Side-chain substitutions in a minibinder against a Ruminococcus phage protein

The target is a phage structural protein from Ruminococcus sp., or possibly one domain of it. The site considered here combines largely hydrophobic strand residues with neighbouring loops. The binder has 72 residues and forms an N-terminal loop followed by two helices.

Target sequence: MANGAPIVFDPSQSTTTIDNTYITGFGSTAISFSYNQDAVSAEAGIDGAVVFSKNNAKLGTGTIPMKISSPQYPMMLELAKNGKMFSIWTTDKSSGRRAGGNWAMFTKVPDHTFDATDVTFNVLIADLDIGSC

Starting binder: SNFNLSDEEVNEVIEIVGPKIPKKIAEVVKKYKGYPSKEIHEKIKDELQPLFMEAIGEVLEKRRKKVLKKLN

Co-folded model of the target and the binder:
């Protein structure tokens, strides 16, 4: 498939920070991250320690389900409205497995939340790292 | 400010910024050689943000032109 299978995290079993702030009030669906196929396929650099190739940037996307009642919902809207870049990291509490990056930006924010308690933010991550321990 | 990019538009942004990111990171790392790693990461963030905003602007202008052509 063009994109790799996403890595998913159960919000109740994970810790997430956005802009160095712990996030609570997630929705009921999974937090997910996936590499963009074009970024991965363009640069499988053998100079893995060198940070200047496209593979070191590791473009990817993430999906963050939120309750509109989350205390951090206004902060996330402000990041999106201002086009700010931020760090995002999700860590599974039991395994320590984590995913995220240092240079992320929201590309879609919820509209028309009138009917839903769960809404979704989409994030583009310039340096997605779906890490082992 | 609220872009609400479609999946196709996100892919277009990726195609625009993808080739530029390694060059920008290399430029910043070279410019701030000797600085603490944490500060270099912040400098990279400062340089990447306008790069992404420019690409988003290009994609949104393309969207706008498509709408105008359909109205004519």
């Amino acid at each position: 498939m063009a994109n790799g299978a996403p890595i998913v995290f159960d919000p109740s079993q994970s810790t997430t920070t956005i802009d160095n702030t712990y996030i609570t009030g997630f929705g009921s669906t999974a937090i997910s991250f996936s590499y963009n196929q074009d970024a991965v396929s363009a640069e499988a650099g053998i100079d893995g320690a060198v940070v200047f190739s496209k593979n070191n940037a590791k473009l990817g996307t993430g999906t963050i389900p939120m309750k509109i009642s989350s205390p951090q919902y206004p902060m996330m809207l402000e990041l999106a409205k201002n086009g700010k870049m931020f760090s995002i990291w999700t860590t599974d509490k039991s395994s320590g497995r984590r995913a995220g990056g240092n240079w992320a930006m929201f590309t879609k924010v919820p509209d028309h939340t009138f009917d839903a308690t769960d809404v979704t933010f989409n994030v583009l991550i310039a340096d997605l790292d779906i890490g082992s321990c | 400010s609220n872009f609400n990019l479609s999946d196709e538009e996100v892919n277009e942004v990726i195609e625009i910024v993808g080739p530029k990111i390694p060059k920008k990171i290399a430029e910043v790392v070279k410019k701030y050689k000797g600085y603490p790693s944490k500060e270099i990461h912040e400098k990279i963030k400062d340089e990447l943000q306008p790069l992404f905003m420019e690409a988003i602007g290009e994609v949104l202008e393309k969207r706008r032109k498509k709408v105008l052509k359909k109205l004519n």

All structures and binding outcomes described here are computed, and none is measured. Each mutant is made from the best design so far and compared with it.

The first mutant carries A26G, at a binder position in helix 1 that has no steady target contact. Following this substitution, the binder is predicted to bind about as tightly as the starting design, which is retained. Glycine makes no contact either, suggesting that the alanine methyl group contributes little.

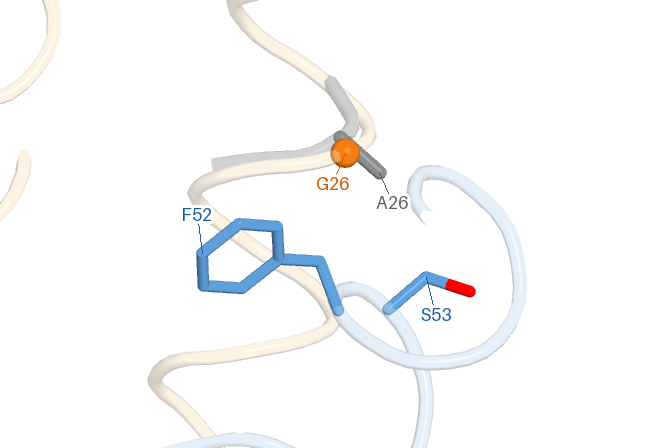
A26G near target F52 and S53, with the old side chain in gray, the new one in orange and target residues in blue. In every panel, a dashed line is a polar contact in that particular model; the discussion ignores those that don't recur across predictions.

The next mutant combines L5W and F52Y. Binder L5 packs against target T107 and shares a backbone hydrogen bond with it, while binder F52, in helix 2, rests on target M85, M105, L124 and A126. With both substitutions, the modelled binder appears to bind far less tightly. It cannot be placed with confidence. The bulky indole or a hydroxyl pushed into a hydrophobic patch could each be responsible.

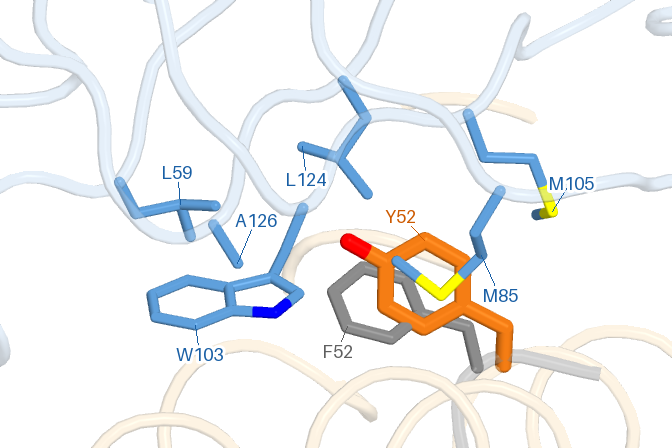
F52Y beside target M85, M105, L124 and A126.

N2D alters a binder loop residue that only grazes target V109. According to the structural model, it leaves binding essentially unaffected, and it is not kept. The pose shifts, the aspartate finds no steady partner, and binder N4 now packs on V109, apparently with little net effect.

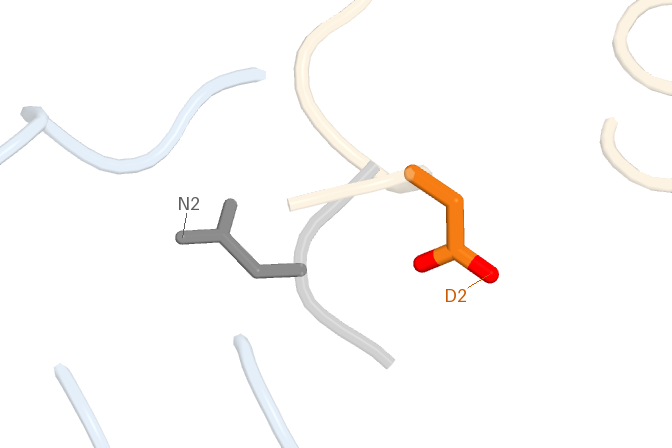
N2D, with the old binder laid onto the new pose and no target residue close enough to draw.

H41W and Q49L both lie in helix 2. Binder H41 packs on target N102 and W103, with a backbone hydrogen bond to the latter; Q49 lies against target M85 and hydrogen bonds to the backbone of G83. Following these substitutions, binding is expected to weaken. No reliable pose emerges. Leucine cannot supply the glutamine's hydrogen bond, and tryptophan may crowd W103, but the effects cannot be separated.

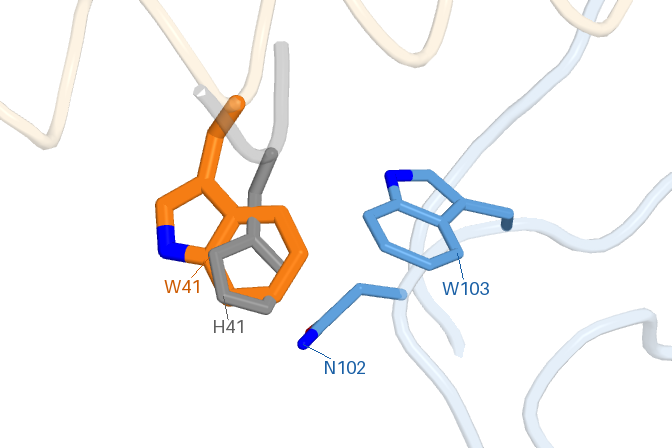
H41W beside target N102 and W103.

F3H replaces a binder residue that brushes target A80, F106 and T107, and is paired with F52L on the M85, M105, L124 and A126 patch. With this pair, the binder appears in the model to bind less tightly. H3 has no steady contact, and L52 keeps M85 and M105 but loses L124 and A126. As the pose shifts, binder I21 gains A126 and L5 stops packing on T107. Leucine is probably too small to span the patch, although F3H may contribute.

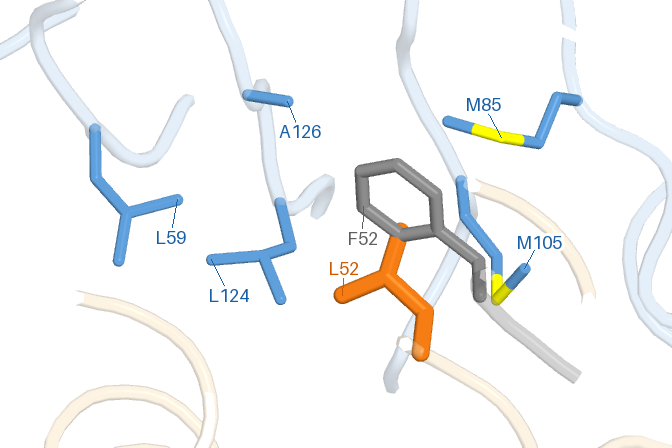
F52L among target L59, M85, M105, L124 and A126.

P19V changes a helix 1 proline with no steady target contact. According to the structural model, it decreases binding. Valine also lacks a partner, so contacts do not explain the result; the proline may help shape the helix.

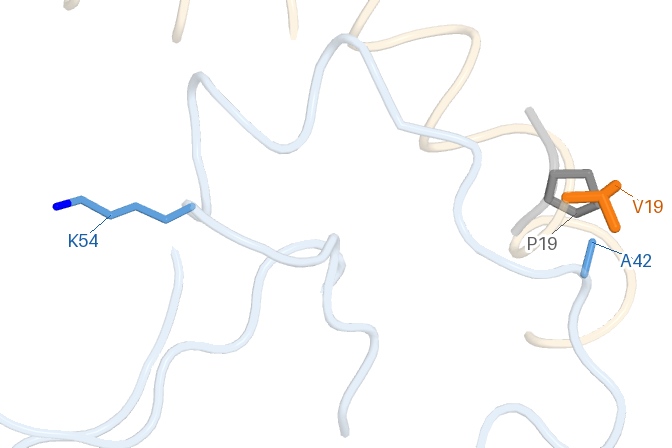
P19V near target A42 and K54.

S1Q and I14L follow. Binder S1 lightly touches target A80 and K81, and I14, in helix 1, packs on target N36 and L124. Following these substitutions, the binder is predicted to bind less tightly. Q1 grazes only K81, whereas L14 adds target L59 and binder N11 gains a hydrogen bond to N36. The added contacts do not account for the loss, a reminder that touching more of a target need not mean fitting it better.

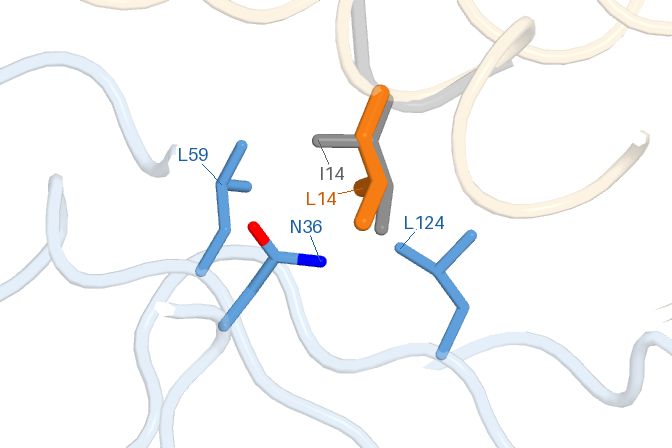
I14L beside target N36, L59 and L124.

E15N removes a charge from a helix 1 position with no steady target partner. With it, the modelled binder appears to bind about as tightly, so the starting design stands. N15 brushes target D38, and binder F3 and N4 settle against T107 and K108, respectively, without evident benefit.

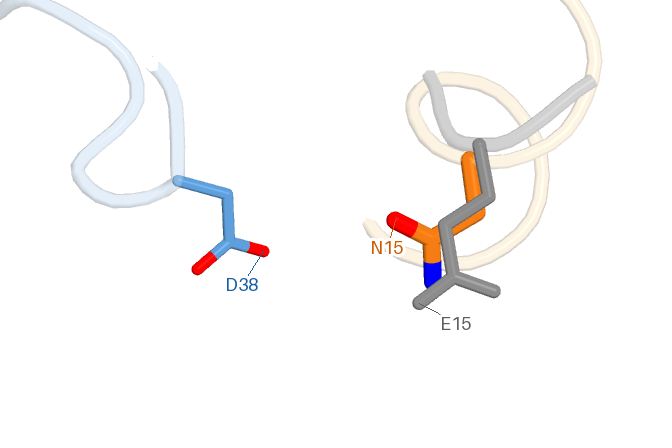
E15N near target D38.

A26L is combined with K45Y. Binder A26 makes no steady contact, while K45 packs on target M85 and W103. According to the structural model, the pair greatly decreases binding. The pose becomes uncertain. K45Y is the likelier cause, since a rigid ring may not fit where lysine's flexible chain lies, but it is not tested alone.

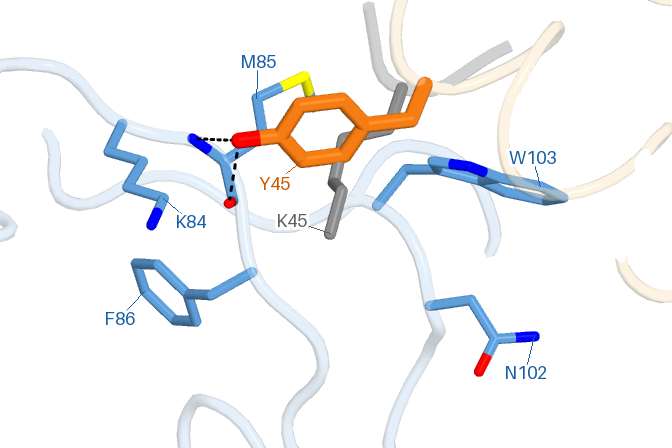
K45Y beside target K84, M85, F86, N102 and W103.

A26M and V29F enlarge two helix 1 residues, neither in steady contact with the target. Following these substitutions, predicted binding is about the same, and neither is kept. M26 finds no partner, while F29 packs on the target's own F52 with no apparent gain. Position 26 thus tolerates methionine as well as glycine.

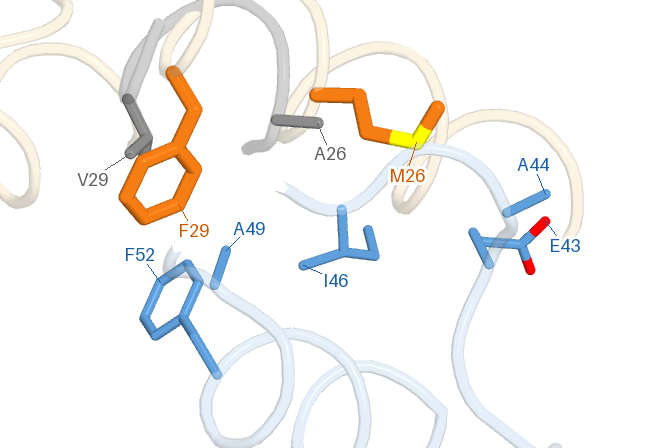
A26M and V29F near target E43, A44, I46, A49 and F52.

L5R and I14M alter the binder residues that pack, respectively, on target T107 and on N36 and L124. With both, the binder appears in the model to bind less tightly. In a shifted pose, R5 loses T107, and binder N4 loses its hydrogen bond to the V109 backbone. M14 additionally reaches target L59 and T61; binder V10 packs on T61, S6 hydrogen bonds to N122, and E9 forms a salt bridge with K108. These gains seemingly fail to offset the loop's lost backbone bonds.

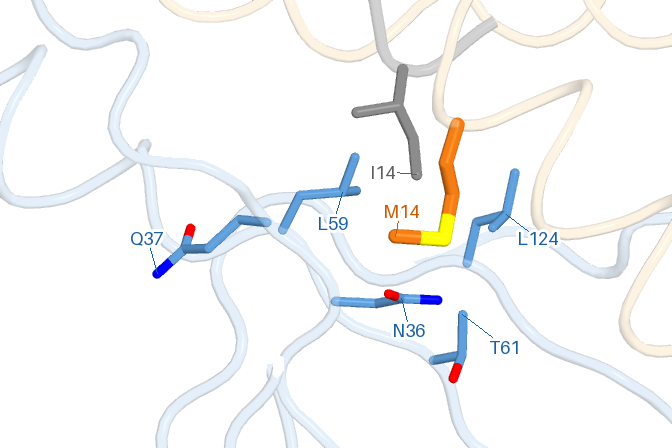
I14M among target N36, Q37, L59, T61 and L124.

G18A and H41N come next. Binder G18 grazes target L59, and H41 lies against N102 and W103. According to the structural model, the pair increases binding, and this mutant becomes the best design so far. A18 still only brushes L59, while N41 keeps the backbone hydrogen bond to W103 and no longer packs on N102. Alanine may stabilise helix 1, and the compact asparagine may sit more easily beside W103; neither can be credited alone.

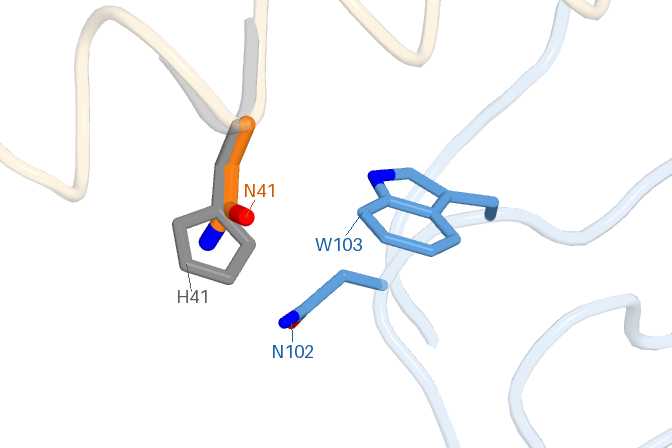
H41N beside target N102 and W103.

On this new background, I21V shortens a helix 1 residue that packs on target L59. Following this substitution, the binder is expected to bind more tightly, and V21 is carried forward. Valine only brushes target A126, while binder I14 now packs on L59. Removing one carbon may let the helix settle better against the strands.

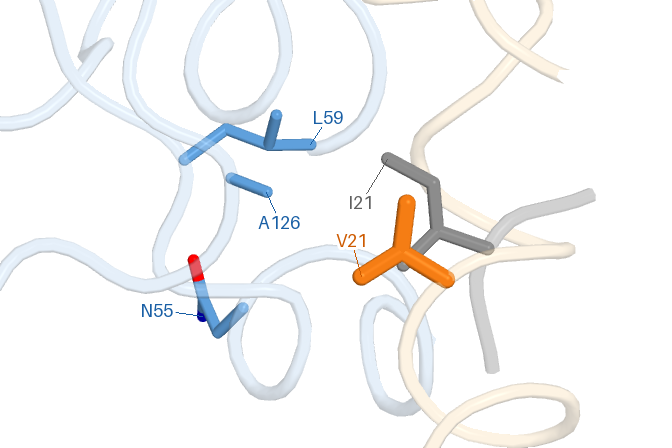
I21V near target N55, L59 and A126.

N11D is paired with F52L. Binder N11 grazes target N36, and F52 now covers L59 as well as M85, M105, L124 and A126. With this pair, the modelled binder appears to bind far less tightly. D11 has no steady contact, L52 retains only M85 and M105, and packing is lost between binder L5 and T107 and between I14 and L59. The same retreat in both F52L mutants suggests that the patch needs the broad phenyl ring, though the added charge may also matter.

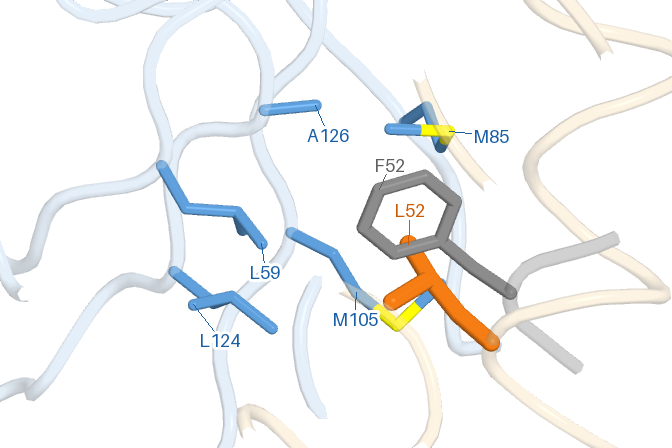
F52L beside target L59, M85, M105, L124 and A126.

N4G and N41E replace two binder asparagines. N4 hydrogen bonds to the backbone of target V109, and N41 packs on W103 and makes a backbone hydrogen bond to it. According to the structural model, the pair decreases binding. E41 preserves the W103 contacts, but G4 loses the V109 bond and merely brushes T107 and K108. A looser loop is a plausible cause, as is the new charge.

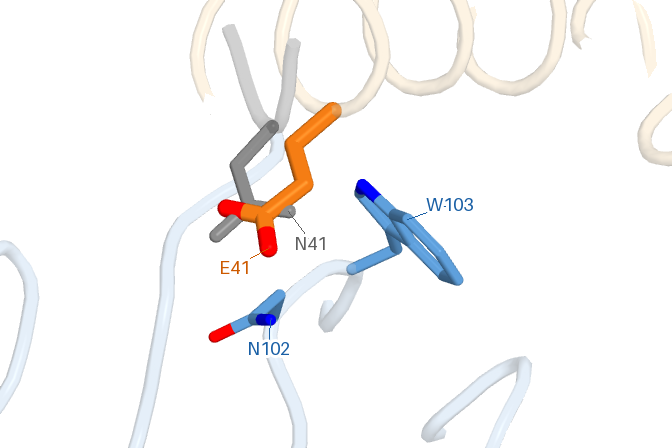
N41E beside target N102 and W103.

L5V and N41T introduce β-branched side chains at the binder positions that meet target T107 and W103, respectively. Following these substitutions, the binder is predicted to bind less tightly. Both keep their packing and backbone hydrogen bonds, and T41 adds target N102, so the contacts offer no clear explanation.

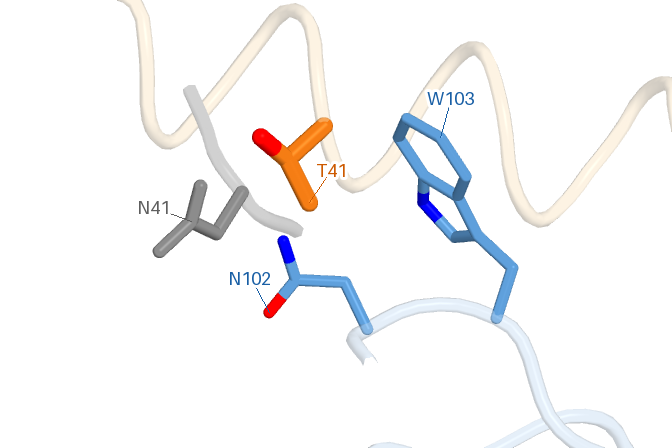
N41T beside target N102 and W103.

V17L changes a binder residue that packs on target L59, and K66R changes one without steady target contact. With both, the binder appears in the model to bind more tightly, and the pair is adopted. L17 lightly touches L59 and L124, R66 finds no partner, and binder A18 now packs on target A39. Leucine favours helices more than valine does and may seat helix 1 better, although its effect is not isolated.

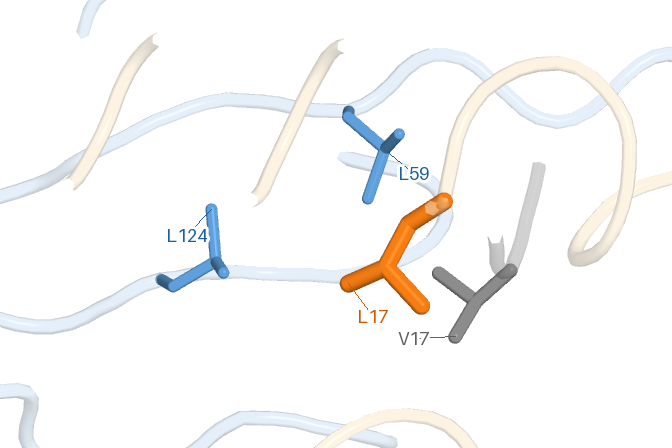
V17L beside target L59 and L124.

N41L and K45L place leucines at two binder positions that pack on target W103, with K45 also touching M85. According to the structural model, they greatly decrease binding and are not kept. No dependable pose is found. Added hydrophobicity evidently does not suffice here, perhaps because shape and polar tips matter too.

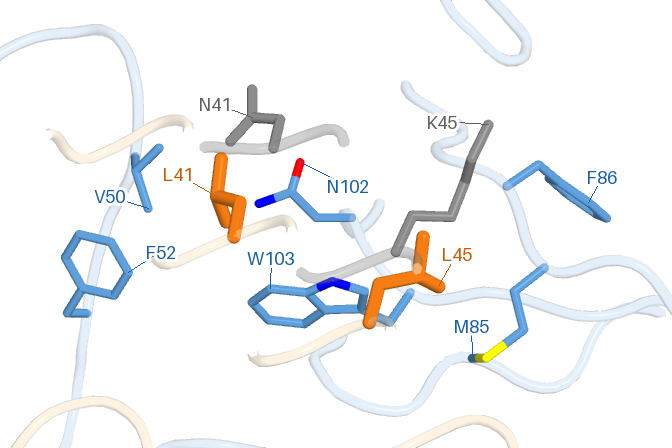
N41L and K45L near target M85, F86, N102 and W103.

The best design overall carries V17L, G18A, I21V, H41N and K66R. Its interface is modelled with confidence, and it is predicted to bind far more tightly than the starting design.

Final binder: SNFNLSDEEVNEVIEILAPKVPKKIAEVVKKYKGYPSKEINEKIKDELQPLFMEAIGEVLEKRRKRVLKKLN

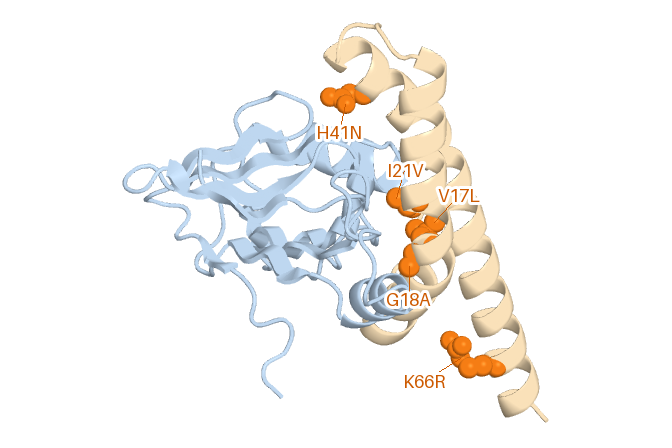
The final complex, with the target in pale blue, the binder in pale orange and the side chains that differ from the start as orange spheres.

For this target, the predictions favor a binder with phenylalanine at position 52, spanning target M85, M105, L124 and A126. Around target W103, they favor a compact, polar asparagine at 41 and a flexible lysine at 45, alongside the aliphatic I25, I44 and L48, which were never varied. Binder Q49 supplies a hydrogen bond to the target's G83 backbone, while N4 and L5 hold the loop against V109 and T107. Helix 1 is best served by modest aliphatic side chains: I14 against target N36, A39, L59 and L124, with L17, A18 and V21 nearby.

The predictions argue against replacing binder P19 with valine. More tentatively, since these substitutions came in pairs, they disfavor leucine or tyrosine at 45 and 52, tryptophan, leucine, glutamate or threonine at 41, and changes to N4, L5, I14 or Q49. The substitutions tried at 2, 15, 26 and 29 bring no predicted gain, and extra contacts alone are a poor guide to a better fit.